How does a small protein grip a surface that mixes oily side chains with negative charge and exposed backbone? That is the problem at this site on a putative phage metallopeptidase domain-containing protein from Pseudomonadota, where helices and loops present all three to a 78-residue minibinder. Every structure and outcome here is a computed prediction, untested by experiment.

Target sequence: MPPARLIDPDAPAFDANISFAPDPMLAEWARATFIVEGGPLFNEEHVHLEFASIGFLWAGALNRKKGRVVLGQAETCPPSVPGGKWLKERINQQLLEWFDEMPAFLITLDAHYCAQCSDLEFCALVEHELLHCAQAEDENGAPKFTQEGMPKFTIRGHDVEEFTSVVRRYGPPDQATAEFVAAASSEPTVGRASVARACGNCLKVA

Starting binder: MREVRTYRKEERIGDVELEIYSLEEDGEPAFANVVLESPDEERREEVLEEVIRKVRAAGLRPRVVRSGDIATVYARRR

This is the structural model for those sequences.
Amino acid sequence: MPPARLIDPDAPAFDANISFAPDPMLAEWARATFIVEGGPLFNEEHVHLEFASIGFLWAGALNRKKGRVVLGQAETCPPSVPGGKWLKERINQQLLEWFDEMPAFLITLDAHYCAQCSDLEFCALVEHELLHCAQAEDENGAPKFTQEGMPKFTIRGHDVEEFTSVVRRYGPPDQATAEFVAAASSEPTVGRASVARACGNCLKVA
Amino acid sequence: MREVRTYRKEERIGDVELEIYSLEEDGEPAFANVVLESPDEERREEVLEEVIRKVRAAGLRPRVVRSGDIATVYARRR
Repeated sequence: MPPARLIDPDAPAFDANISFAPDPMLAEWARATFIVEGGPLFNEEHVHLEFASIGFLWAGALNRKKGRVVLGQAETCPPSVPGGKWLKERINQQLLEWFDEMPAFLITLDAHYCAQCSDLEFCALVEHELLHCAQAEDENGAPKFTQEGMPKFTIRGHDVEEFTSVVRRYGPPDQATAEFVAAASSEPTVGRASVARACGNCLKVA
Repeated sequence: MREVRTYRKEERIGDVELEIYSLEEDGEPAFANVVLESPDEERREEVLEEVIRKVRAAGLRPRVVRSGDIATVYARRR
């Protein structure tokens, strides 16, 4: 059974002037649940995140991309946005005001969906966004570090992007696709959750 | 003002290649991250055990990730 969440997505007071709210308790919960060894949903793939501060942000504003509701998004910070220096500085100032420091990653979650979803669906959504919060790798698959010795953080895409027609007709084209099919053919280790909305990160590729 | 020193070192122990990234604050180890690479799993695991022992002796808590020919030790003070 997944852990019961202690987070109240209705707690942020959204109105005409407030569309986002930071949640430091959600950040603490996510770290204790998925990142720190011994947590109820500990996943060793998140070990690099012990070196990263992660800002969590509730969104009260609806976000649609390509006709689909975005339920979550992960970004490196400071975010890379097109625009002039003043736009970038205002964005950075807001993040510093919300989090008291520039986080390494920012995860934004749709507050309305999270208020309605099950604990299992919530855990699946949060972990999906954490899996985007990756460490860069070199050409040999070795993890990269900065000159200061910290993990070099990046946003990674999903393990697979492929057409079912290709897989049906020719088999999986690579090891990642084959492993994905094997995982899908097995019973889930935590529980069956369906989060059917688009991730903001995957829509940028398309 | 806090004194911070960083260290990056490449070593080879037998056929195991190591890349070491560490940082000290005021003369105390803050973290040490070590990438080990070798196609020889048994030899790589032997060197890994030595690395784990050394980072623990330095007061750091190691966590290990293995993938293919690569093992990585992430060690920091809690």

## Positions 61, 70 and 74

What does Arg61Asn + Ile70Met + Tyr74Ile do to the starting binder? Predicted affinity decreases sharply. Originally, Arg61 forms a salt bridge with target Glu37, Ile70 rests against target Gly141 and Ala142, and Tyr74 sits among target Val47, His48, Phe51 and Phe145 while hydrogen bonding to Gln135. The new design cannot be placed reliably. Losing the charge or the ring could matter, but the effects cannot be separated.

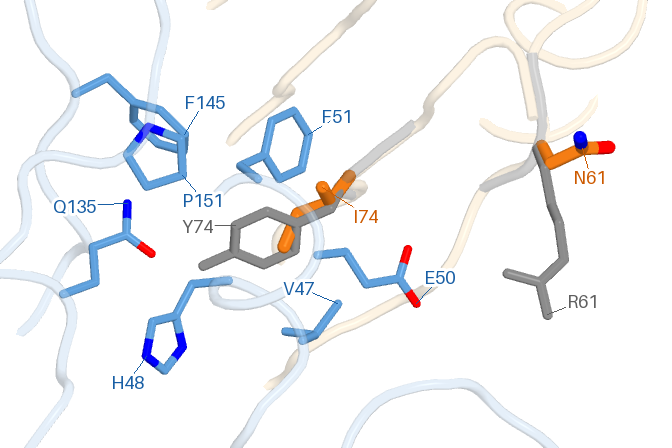
Tyr74Ile and Arg61Asn are overlaid on the earlier pose, with old side chains gray, new ones orange, and target residues including Val47, Phe51 and Gln135 blue. In every panel, a dashed line is a polar contact in that particular model; the text counts only contacts that most of the models share.

## Asparagine at 72

How does Thr72Asn fare? It is a much poorer predicted binder than the incumbent, the best design so far. Thr72, on binder strand 5, lies against target Pro143, whereas with asparagine the binding arrangement is uncertain. Threonine's compact, methyl-bearing branch may suit the proline ring better than a polar amide does.

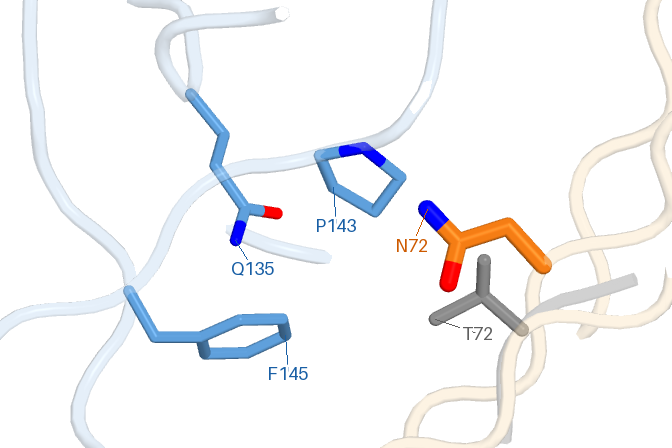
Thr72Asn is shown with target Gln135, Pro143 and Phe145.

## Leucine at 21

What follows from Tyr21Leu? The design is expected to be a far weaker binder. Tyr21 reaches from strand 2 to target Phe145 and Gly149, but leucine only grazes that loop. Binder Phe31 also loses contact with target Phe51 and Met150, suggesting that a shorter side chain here loosens the nearby packing.

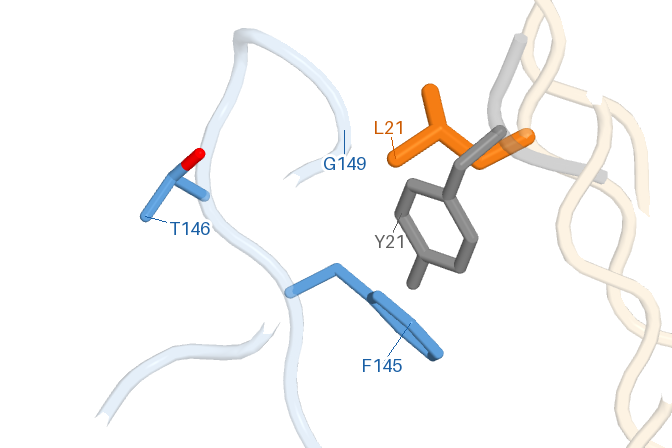
Tyr21Leu appears beside target Phe145, Thr146 and Gly149.

## Isoleucine at 75

Does Ala75Ile make a difference? Yes, predicted affinity falls steeply. Either side chain on strand 5 scarcely reaches target Phe51, yet binder Val35 loses its contact with target Pro143, and binder Arg61 its salt bridge to target Glu37. The added bulk may disturb how the binder presents its strands.

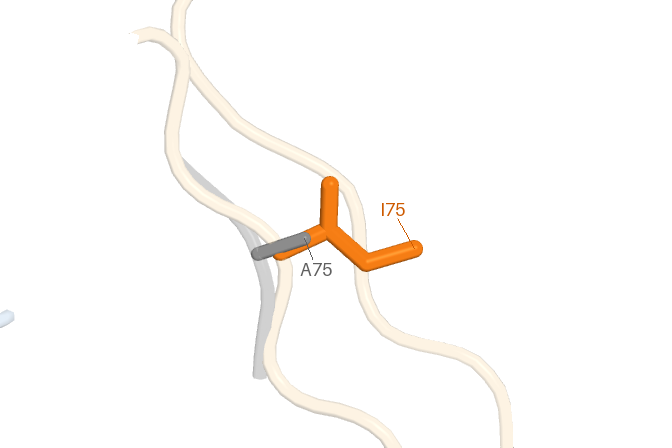
Ala75Ile is shown with no target residue near enough to draw.

## Positions 37, 63 and 74

What comes of Glu37Tyr + Arg63Phe + Tyr74Trp? This is a far poorer predicted binder, with no dependable placement. Binder Glu37 only brushes target Asn140 in the incumbent. Arg63 does much more, lying against target Phe42 and Val47, pairing with Glu50 and hydrogen bonding to the backbone of target Ile35. Phenylalanine cannot supply those polar interactions, though its share of the loss is unknown.

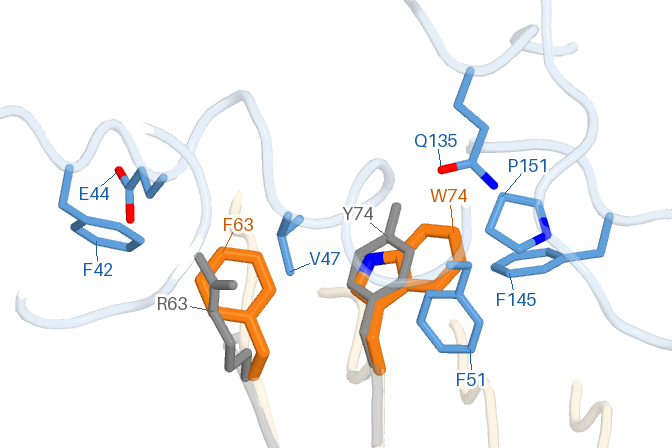
Tyr74Trp and Arg63Phe are laid onto the earlier pose near target Phe42, Val47, Phe51 and Gln135.

## Tryptophan at 74

And Tyr74Trp alone? Predicted affinity decreases greatly, and the complex has no trustworthy arrangement. Tryptophan is still aromatic, but it is larger and lacks tyrosine's hydroxyl. The space between target Val47, His48, Phe51 and Phe145 seems to suit a single ring that can also hydrogen bond to Gln135.

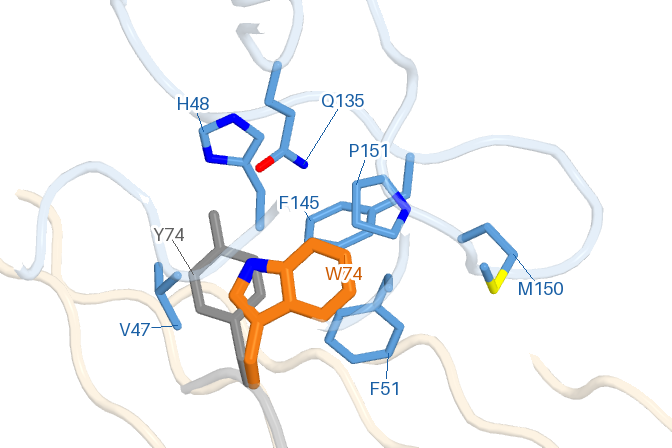
Tyr74Trp is overlaid on the earlier pose among target Val47, His48, Phe51, Gln135 and Phe145.

## Tyrosine at 72

How does Thr72Tyr compare? It is expected to be a much weaker binder. Tyrosine keeps the contact with target Pro143 and adds a hydrogen bond to the backbone of target Gly141, so the contacts do not explain the loss. Together with the asparagine result, this suggests that threonine's shape matters, perhaps because side chains branched near the backbone favor strands.

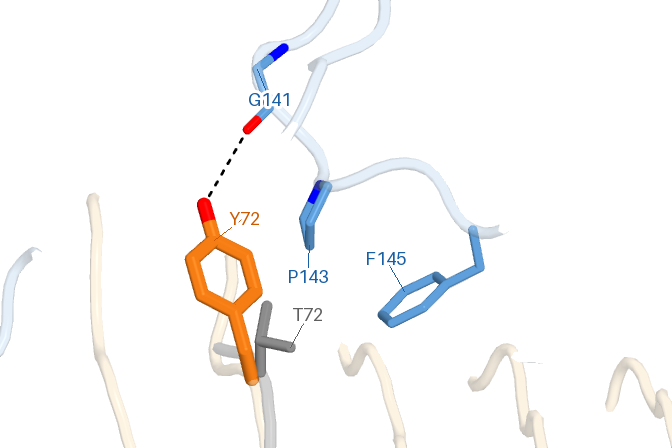
Thr72Tyr is drawn with target Gly141, Pro143 and Phe145.

## Positions 31, 35 and 61

What is the effect of Phe31Trp + Val35Glu + Arg61Thr? Predicted affinity drops far below the incumbent's, and no reliable pose emerges. On strand 3, Phe31 originally meets target Phe51, Gly149 and Met150, while Val35 meets target Pro143 and Phe145. The replacements enlarge a ring, put charge at a nonpolar contact and remove the partner of target Glu37. Any of these could contribute.

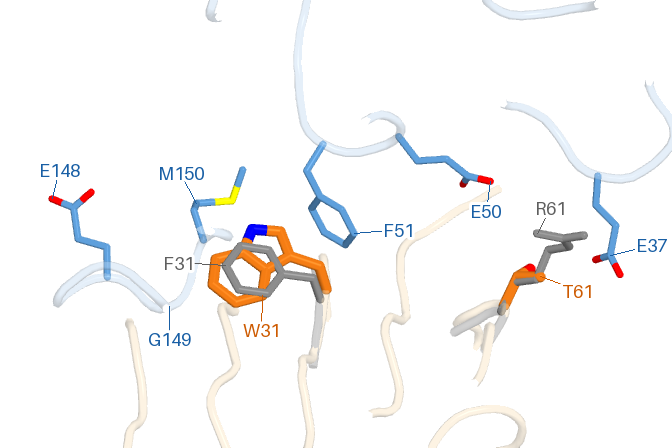
Phe31Trp and Arg61Thr appear with target Glu37, Glu50, Phe51 and Met150.

## Positions 31, 63 and 74

Where does Phe31Tyr + Arg63His + Tyr74Arg lead? It gives a much poorer predicted binder, whose position on the target is unresolved. A hydroxyl joins the ring that met target Phe51 and Met150, histidine lacks arginine's reach toward target Glu50, and a charged chain replaces the ring beside target Phe145. Each is a plausible cost, but none is tested alone.

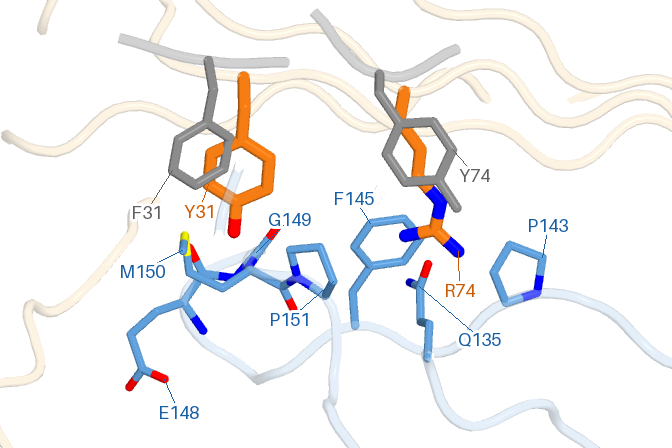
Phe31Tyr and Tyr74Arg are laid onto the earlier pose beside target Gln135, Phe145, Gly149 and Met150.

## Arginine at 21

What happens with Tyr21Arg? Predicted affinity is about the same, so the starting design remains the incumbent. Like tyrosine, arginine lies against target Phe145 and Gly149. Its long chain and flat tip may supply the reach that leucine lacks, which would make an aromatic ring optional here.

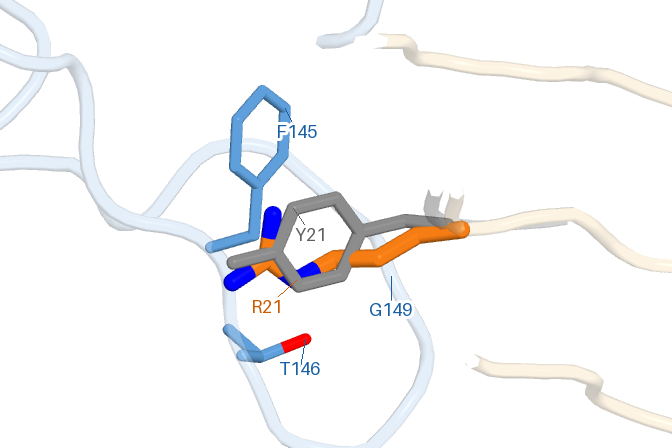
Tyr21Arg is shown next to target Phe145, Thr146 and Gly149.

## Glutamine at 23

How does Leu23Gln turn out? Predicted affinity increases, and this design becomes the incumbent. Both residues, on strand 2, make only glancing contact with target Glu148, so the contacts leave the gain unexplained. A polar amide may simply suit the edge of an acidic surface better than leucine.

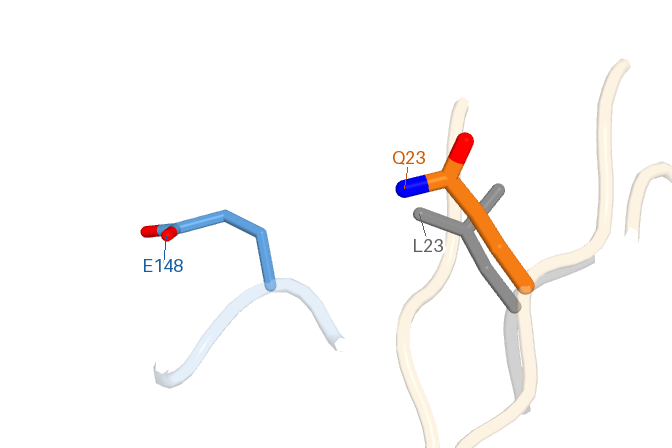
Leu23Gln appears near target Glu148.

## Isoleucine at 35

With Gln23 carried forward, what does Val35Ile do? Predicted affinity is essentially unchanged, and the replacement is not kept. Isoleucine covers target Pro143 and Phe145 just as valine does, so this nonpolar contact appears to accept either branched side chain.

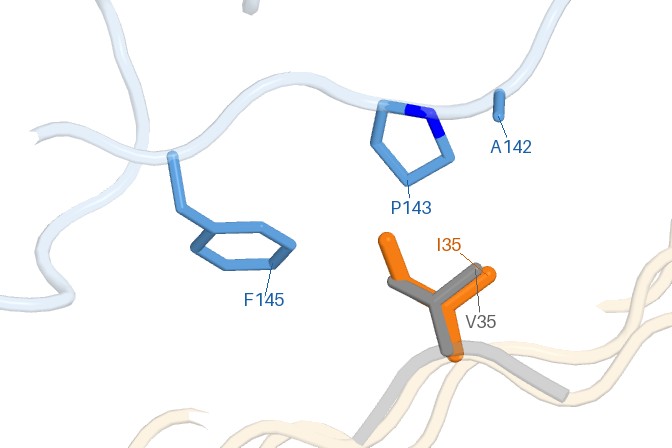
Val35Ile is drawn beside target Ala142, Pro143 and Phe145.

## Lysine at 76

What about Arg76Lys? It is expected to bind about as strongly as the incumbent, which stays. Both side chains extend from strand 5 along target Glu50 and Phe51. Lysine hydrogen bonds to the Glu50 backbone, as arginine does in the starting design but not in the incumbent. Either long, positive side chain seems to serve.

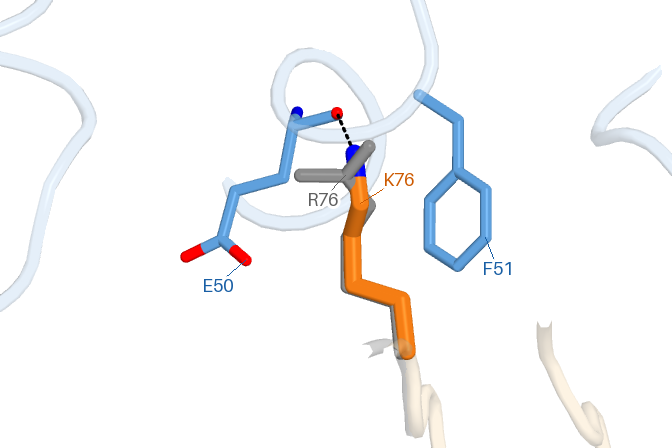
Arg76Lys is shown with target Glu50 and Phe51.

## Positions 6, 35 and 76

How does Thr6Ser + Val35Ile + Arg76Lys fare? It is a better predicted binder, and all three replacements join Gln23 in the new incumbent. On strand 1, Ser6 keeps threonine's contact with target Glu148 and adds a hydrogen bond to its backbone. Binder Ile35 and Lys76 make the same contacts as they do singly. Their neutral results make serine a tempting explanation, but it is never tested alone, and the gain may need the combination.

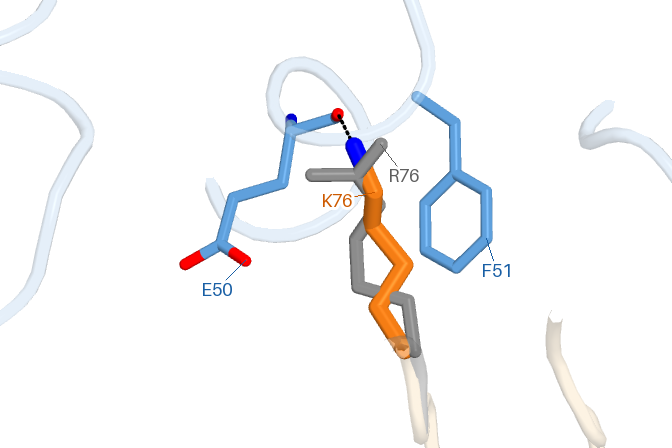
Arg76Lys, from the combined design, appears beside target Glu50 and Phe51.

## Positions 21, 63 and 76

What does Tyr21Thr + Arg63Trp + Lys76Leu yield? The design is expected to be a far weaker binder, cannot be positioned with confidence, and is set aside. In the incumbent, Tyr21 reaches target Phe145, Arg63 forms salt bridges with target Glu44 and Glu50, and Lys76 bonds to the Glu50 backbone. Shorter reach and lost positive charge are plausible causes, though they cannot be told apart.

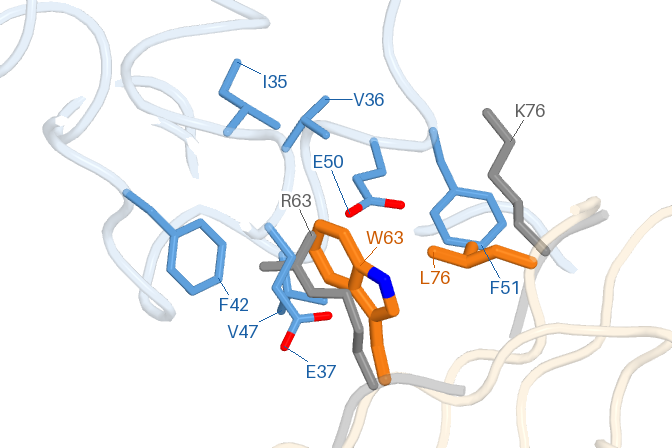
Arg63Trp and Lys76Leu are overlaid on the earlier pose near target Ile35, Phe42, Val47, Glu50 and Phe51.

## What the site asks of a binder

The best design overall is Thr6Ser + Leu23Gln + Val35Ile + Arg76Lys, a far better predicted binder than the start, with a confidently modelled interface.

Final binder: MREVRSYRKEERIGDVELEIYSQEEDGEPAFANVILESPDEERREEVLEEVIRKVRAAGLRPRVVRSGDIATVYAKRR

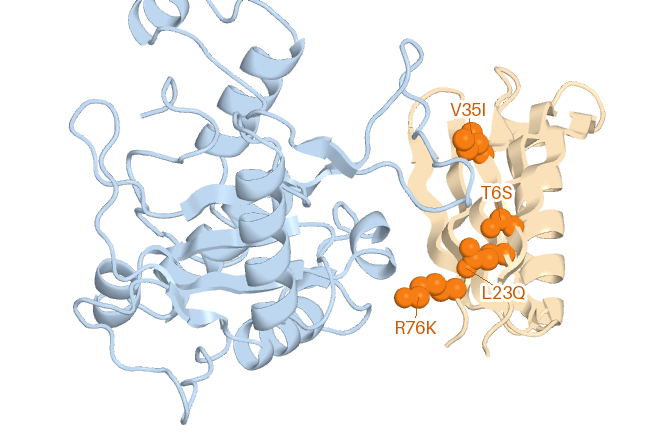
The whole final complex shows the target in pale blue and the binder in pale orange, with side chains that differ from the start as orange spheres.

The predictions favor a closely fitted center around target Phe51 and Phe145. Binder Tyr74 supplies a ring and a hydrogen bond to target Gln135, Phe31 adds nonpolar contact, and Asn33, never varied, bonds to the backbone of target Gly149. Binder position 21 appears to need the reach of tyrosine or arginine. Against target Pro143, the favored residues are valine or isoleucine at 35 and threonine at 72.

Around that center, the favored designs meet the target's glutamates with Arg61, Arg63 and lysine or arginine at 76, although 61 and 63 are never changed alone. Near target Glu148, the predictions favor Gln23 and, in combination, Ser6. They argue against leucine at 21, asparagine or tyrosine at 72, tryptophan at 74, and isoleucine at 75, even though that last position hardly meets the target.